# Side-chain substitutions in a minibinder against Geobacillus Cse60

The target is the sporulation protein Cse60 from Geobacillus, or possibly one domain of it: MPGQPLFCRAGQDFPSSCGKGKRKRGIAMYKVKVFDKEHEKDLEAAVNDFLARLKDGQLIDVKYSVAAMESEGEQIYCFSAMVIYRT

The starting design is an 85-residue minibinder: GPDQVVSVRTLRGIIRDLYDMRNLARREGKTSLANFILKVIRMLEIAALYLAPDAEVELTAEFVNLLRRIKRIVDRIEARAKARQ

Computed backbone of the complex, before any changes:
């Protein structure tokens, strides 16, 4: 298999030119914010802080995921959350 | 690093790259890593199914850094596999 350009171009950087988007029609947009922390309480604090900034009716859902792995001398504990909301 | 805002279309490209990395990890017997990547994929696929292609997804800097760590680990595995060829 050919190499794996994780972020399409320029090696490891996230593409910064994506999402330049031109919003036109004032329709309510759904957004997602994806959080990650190495500790459960840090994730809770970050998510709760964000939820406190949302207006009534903006929140749609919160998804939560916990994962851990060890490979190549790396050990990753990952607490992730995805907040789905209207803007 | 800063938070990143990407479209769902861009997110689908990221998901595709993660599948490639997961498949490589699995081929190289790194089952824990492959399963970890798949969990990340599954979470992001929910956003991609839930939202229109032009909707926005915000990734915290910490999540972007997680993706970069995954890539670094996979790159090392790939380099070692090539050295065995």
């Amino acid at each position: 298999m050919p190499g794996q350009p994780l972020f399409c171009r320029a090696g490891q950087d996230f593409p910064s030119s994506c999402g330049k988007g031109k919003r036109k029609r004032g329709i309510a947009m759904y957004k997602v914010k994806v959080f990650d922390k190495e500790h459960e309480k840090d994730l809770e604090a970050a998510v709760n802080d964000f939820l406190a900034r949302l207006k009534d009716g903006q929140l749609i859902d919160v998804k939560y995921s916990v994962a851990a792995m060890e490979s190549e001398g790396e050990q990753i504990y990952c607490f992730s959350a995805m907040v789905i909301y209207r803007t | 690093g800063p938070d990143q805002v990407v479209s769902v279309r861009t997110l689908r490209g990221i998901i595709r790259d993660l599948y490639d990395m997961r498949n490589l990890a699995r081929r190289e017997g790194k089952t824990s890593l492959a399963n970890f990547i798949l969990k990340v994929i599954r979470m992001l696929e929910i956003a991609a199914l839930y939202l229109a292609p032009d909707a926005e997804v915000e990734l915290t800097a910490e999540f972007v850094n997680l993706l970069r760590r995954i890539k670094r680990i996979v790159d090392r595995i790939e380099a070692r596999a090539k050295a065995r060829q």

The site lies along the target's β-sheet. Binder strand 2 pairs with the target strand bearing V32 and V34, while binder helix 2 crosses the sheet face over target M69, C78, M82 and I84. Binder helix 3 runs past the acidic target residues D36, E72 and E74.

All structures and binding outcomes here are computer predictions, not measurements. Each candidate is compared with the parent sequence, the best design up to that point, and substitutions always refer to the binder.

## 1. E58L

Predicted affinity falls sharply with E58L. Binder E58, in strand 2, makes backbone hydrogen bonds with target V32 and V34 and a salt bridge with target K33. With leucine, the model cannot place the binder reliably. Leucine keeps the backbone groups but not the charge, so the salt bridge may help secure the strand pairing.

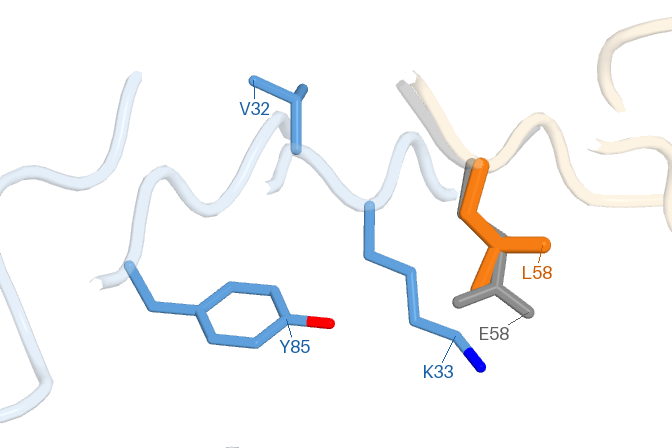
E58L beside target V32, K33 and Y85, with the old side chain in gray, the new one in orange and target residues in blue. Each close-up shows one of several predicted models, with close polar atoms joined by dashes; the text goes by what most predictions agree on, which may be fewer bonds.

## 2. L59Y

L59Y is predicted to bind worse. Binder L59, also in strand 2, rests against target V34, and the tyrosine candidate has no dependable docked structure. A bulkier ring with a polar tip may fit poorly beside that valine.

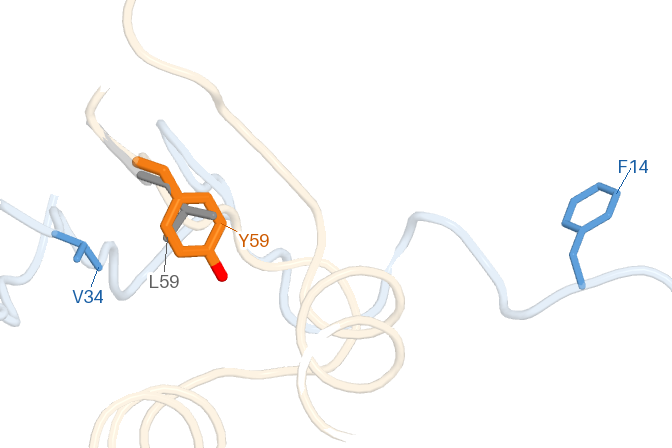
L59Y with target F14 and V34.

## 3. M43N

M43N is predicted to be deleterious. From helix 2, binder M43 lies over target S80 and M82. Asparagine still touches M82 and adds a hydrogen bond to target S65, while contacts shift elsewhere. That bond probably does not repay the cost of burying a polar amide where a hydrophobic side chain sat. The starting design remains the parent sequence.

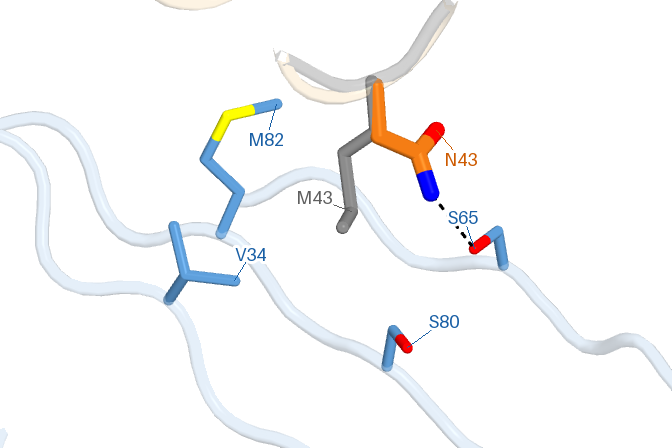
M43N with target V34, S65, S80 and M82.

## 4. E62G

With E62G, predicted affinity rises substantially. Binder E62, early in helix 3, contacts target D36 and forms a salt bridge with target K37, whereas glycine only grazes D36. Elsewhere, binder I46, A47 and T60 gain contacts with target K63, M82 and V34 respectively, and some contacts with target F7 and F14 disappear.

One reading is that the long glutamate keeps the binder from settling onto the sheet, a cost that outweighs its salt bridge. This candidate becomes the parent sequence.

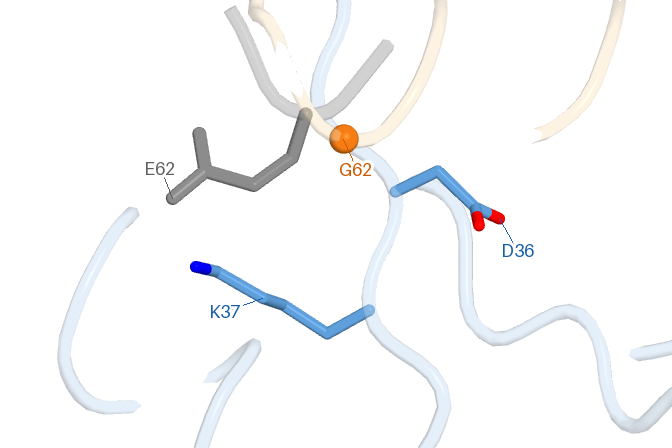
E62G with target D36 and K37.

## 5. L66I

The L66I candidate is expected to be a weaker binder. In the parent sequence, L66 of helix 3 touches target D36, and isoleucine reaches target C78 as well. The added contact does not explain the decline, though β-branched side chains generally suit helices less well than leucine.

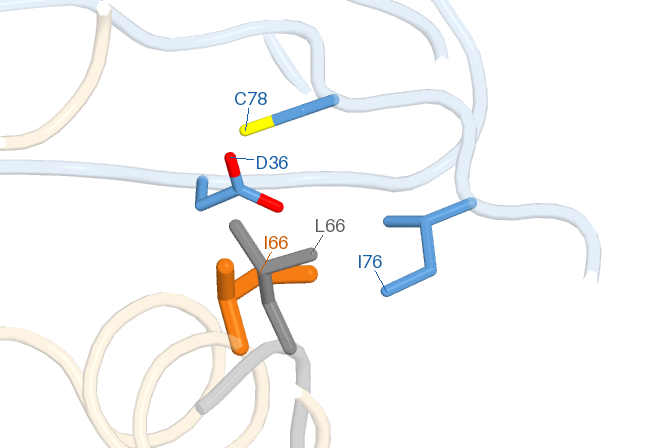
L66I with target D36, I76 and C78.

## 6. V5A

V5A is predicted to be neutral. Neither valine nor alanine makes a persistent target contact from this position in binder strand 1, so trimming it appears to cost the interface little. The parent sequence keeps valine.

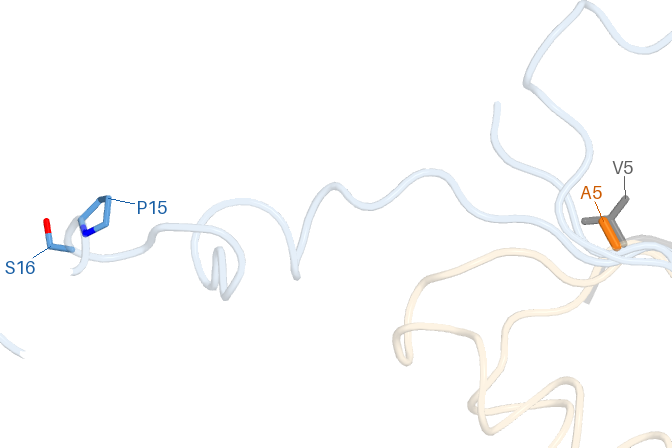
V5A with target P15 and S16.

## 7. A47F

A47F is predicted to be strongly deleterious. Binder A47, in helix 2, nestles against target V32 and M82, and phenylalanine leaves no trustworthy bound arrangement. The helix probably approaches the sheet so closely here that a methyl group fits and a ring cannot.

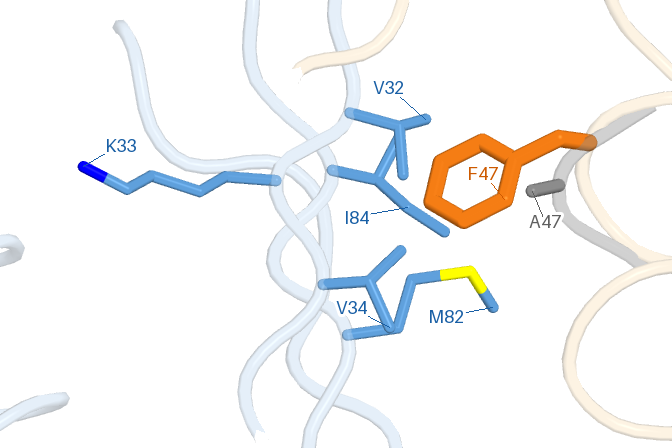
A47F overlaid on the parent's pose, with target V32, K33, V34, M82 and I84.

## 8. S32E

Predicted affinity holds steady with S32E. Binder S32, in helix 2, hydrogen-bonds to the backbone of target E70, while glutamate merely brushes target M69 and E70. Binder F36 also loses its contact with target A68. These interactions appear dispensable, but the substitution offers no gain and is not kept.

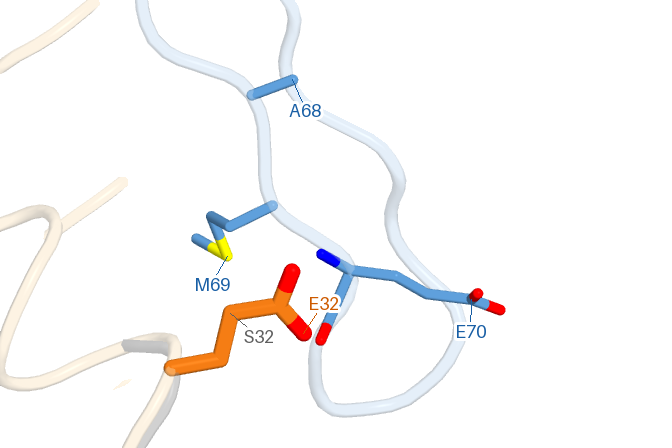
S32E with target A68, M69 and E70, the parent binder overlaid on the new pose.

## 9. A48L

A48L is predicted to be beneficial. Neither side chain consistently touches the target from this helix 2 position, so direct contacts do not explain the gain. Elsewhere, binder Y50 picks up target Y30 and binder R72 forms a salt bridge with target E74, while binder F36 loses target A68. Leucine may act indirectly by adjusting the binder's own packing. It joins E62G in the parent sequence.

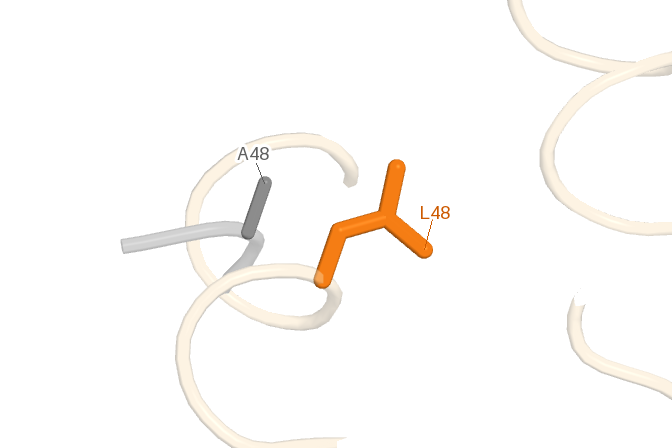
A48L, with no target residue near enough to draw.

## 10. M43F

M43F is expected to give a stronger binder. Methionine touches target S80 and M82, and phenylalanine keeps those while extending over target K63, Y64, S65 and A81. Other contacts appear too, including the hydrogen bond from binder S32 to target E70, although binder R72 loses its salt bridge.

Together with the asparagine result, this suggests that the patch rewards broad nonpolar coverage, which a flat ring can provide across neighboring strands. M43F is carried forward.

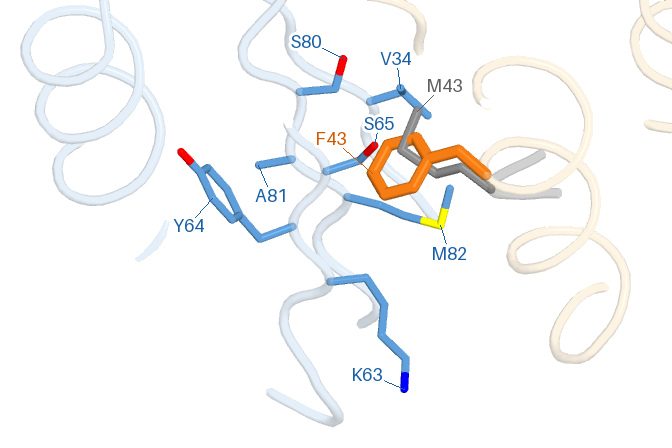
M43F with target V34, K63, Y64, S65, S80, A81 and M82.

## 11. F63Y

F63Y leaves predicted affinity essentially unchanged. Either ring, projecting from binder helix 3, lies against target V34, F35 and D36. The hydroxyl seems to be accommodated without adding anything useful, and phenylalanine stays.

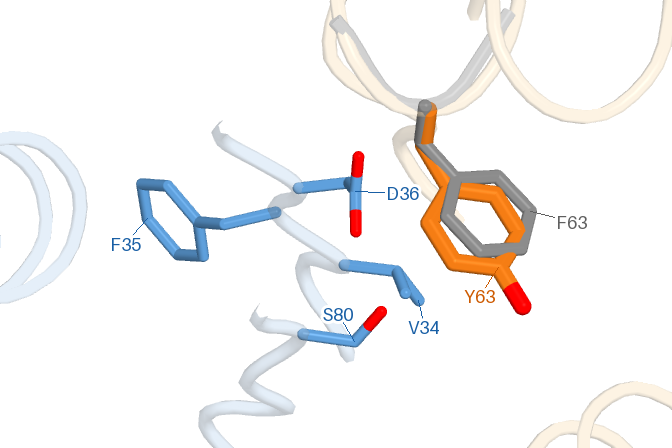
F63Y with target V34, F35, D36 and S80.

## 12. K30E

The K30E candidate is predicted to bind about as well as the parent sequence. Binder K30 forms a salt bridge with target E72. Glutamate puts a like charge near E72 but hydrogen-bonds to target S71. The new bond may compensate, or the loops carrying both charges may be flexible enough to soften the repulsion. Lysine is retained.

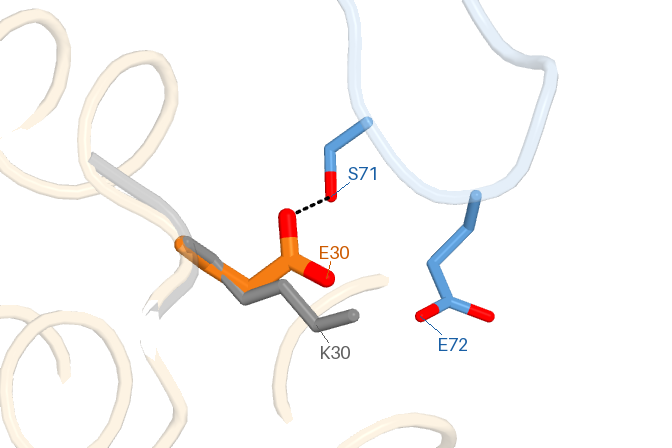
K30E with target S71 and E72, the parent binder overlaid on the new pose.

## 13. L33T

L33T has little effect on predicted binding and is not adopted. Threonine preserves the contact that leucine makes from helix 2 to target M69. Around it, gains and losses may cancel: for example, binder I73 gains target M69 while binder F36 loses target I76, and target E72 trades a salt bridge with binder K30 for one with binder R76.

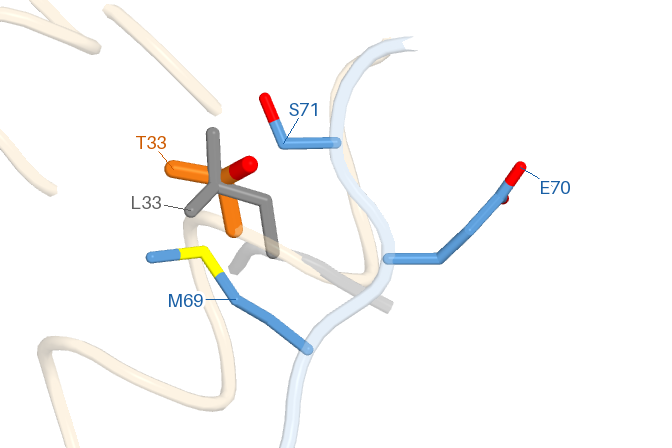
L33T with target M69, E70 and S71.

## 14. R80K

The prediction for R80K is neutral. Arginine and lysine both reach from binder helix 3 to form a salt bridge with target E72, so either positive group appears to serve. The parent sequence is unchanged.

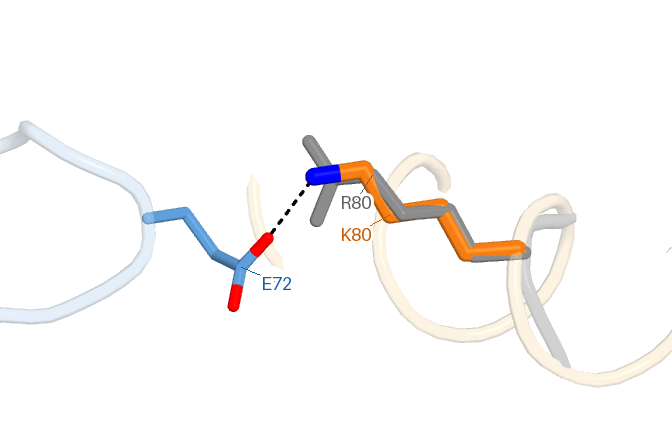
R80K with target E72, the parent binder overlaid on the new pose.

## 15. G62D

Predicted affinity stays about level with G62D. Where glycine hardly meets target D36, aspartate contacts target K37 and restores the salt bridge. Binder Y50 gains target K63, while binder F63 and L66 lose target F35 and D36 respectively.

Since an acid is tolerated here, glutamate's drawback may be its length more than its charge, although the parent sequence has also changed at positions 43 and 48. Glycine stays.

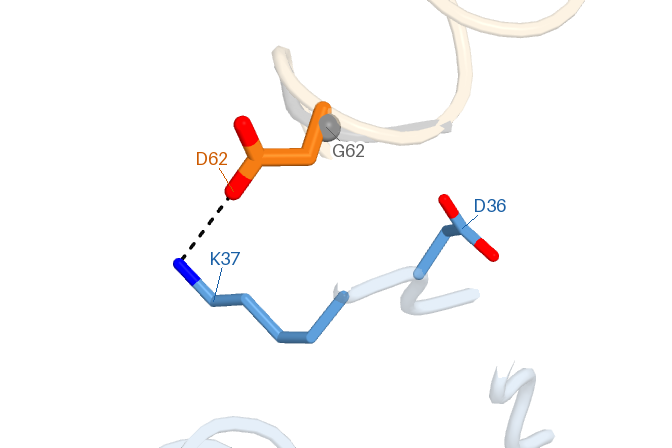
G62D with target D36 and K37.

## 16. R69K

R69K is expected to bind comparably to the parent sequence. Binder R69, in helix 3, forms a salt bridge with target E74, hydrogen-bonds to the backbone of target Q75 and leans on target I76. Lysine pairs with target E38 instead, and binder S32 loses its hydrogen bond. The alternative acidic partner may offset these losses. The substitution is not kept.

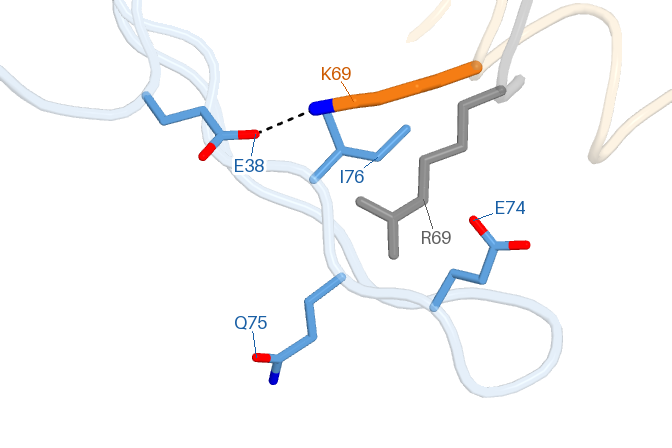
R69K with target E38, E74, Q75 and I76.

## What the predictions favor

The best design in the series is M43F + A48L + E62G, which has a confidently modelled interface and is predicted to bind far better than the start.

Its sequence is: GPDQVVSVRTLRGIIRDLYDMRNLARREGKTSLANFILKVIRFLEIALLYLAPDAEVELTAGFVNLLRRIKRIVDRIEARAKARQ

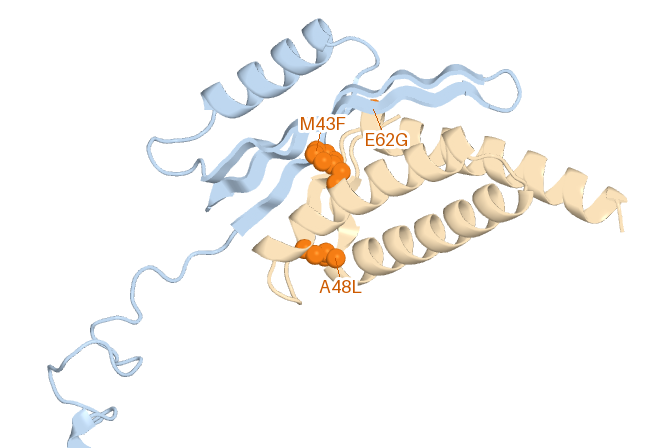
The final complex, with the target in pale blue, the binder in pale orange and the side chains that differ from the start as orange spheres.

The predictions favor a binder that pairs a strand with the target's sheet and lays a closely fitted helix across its face. On the strand, they prefer glutamate at binder position 58, beside target K33, and leucine at 59, against target V34. On helix 2, they favor a broad hydrophobic ring at 43 and a small side chain at 47, both meeting target M82. Leucine at 48 helps, apparently indirectly. In helix 3, glycine or aspartate suits position 62, leucine suits 66, and either phenylalanine or tyrosine serves at 63.

The binder's contacts around target M69 to E74 are more forgiving, with the single substitutions at 30, 32, 33, 69 and 80 all predicted to be neutral. The choices that the predictions disfavor lie over the sheet and along its edge: above all leucine at 58, a bulky ring at 47 and glutamate at 62, followed by tyrosine at 59, asparagine at 43 and isoleucine at 66.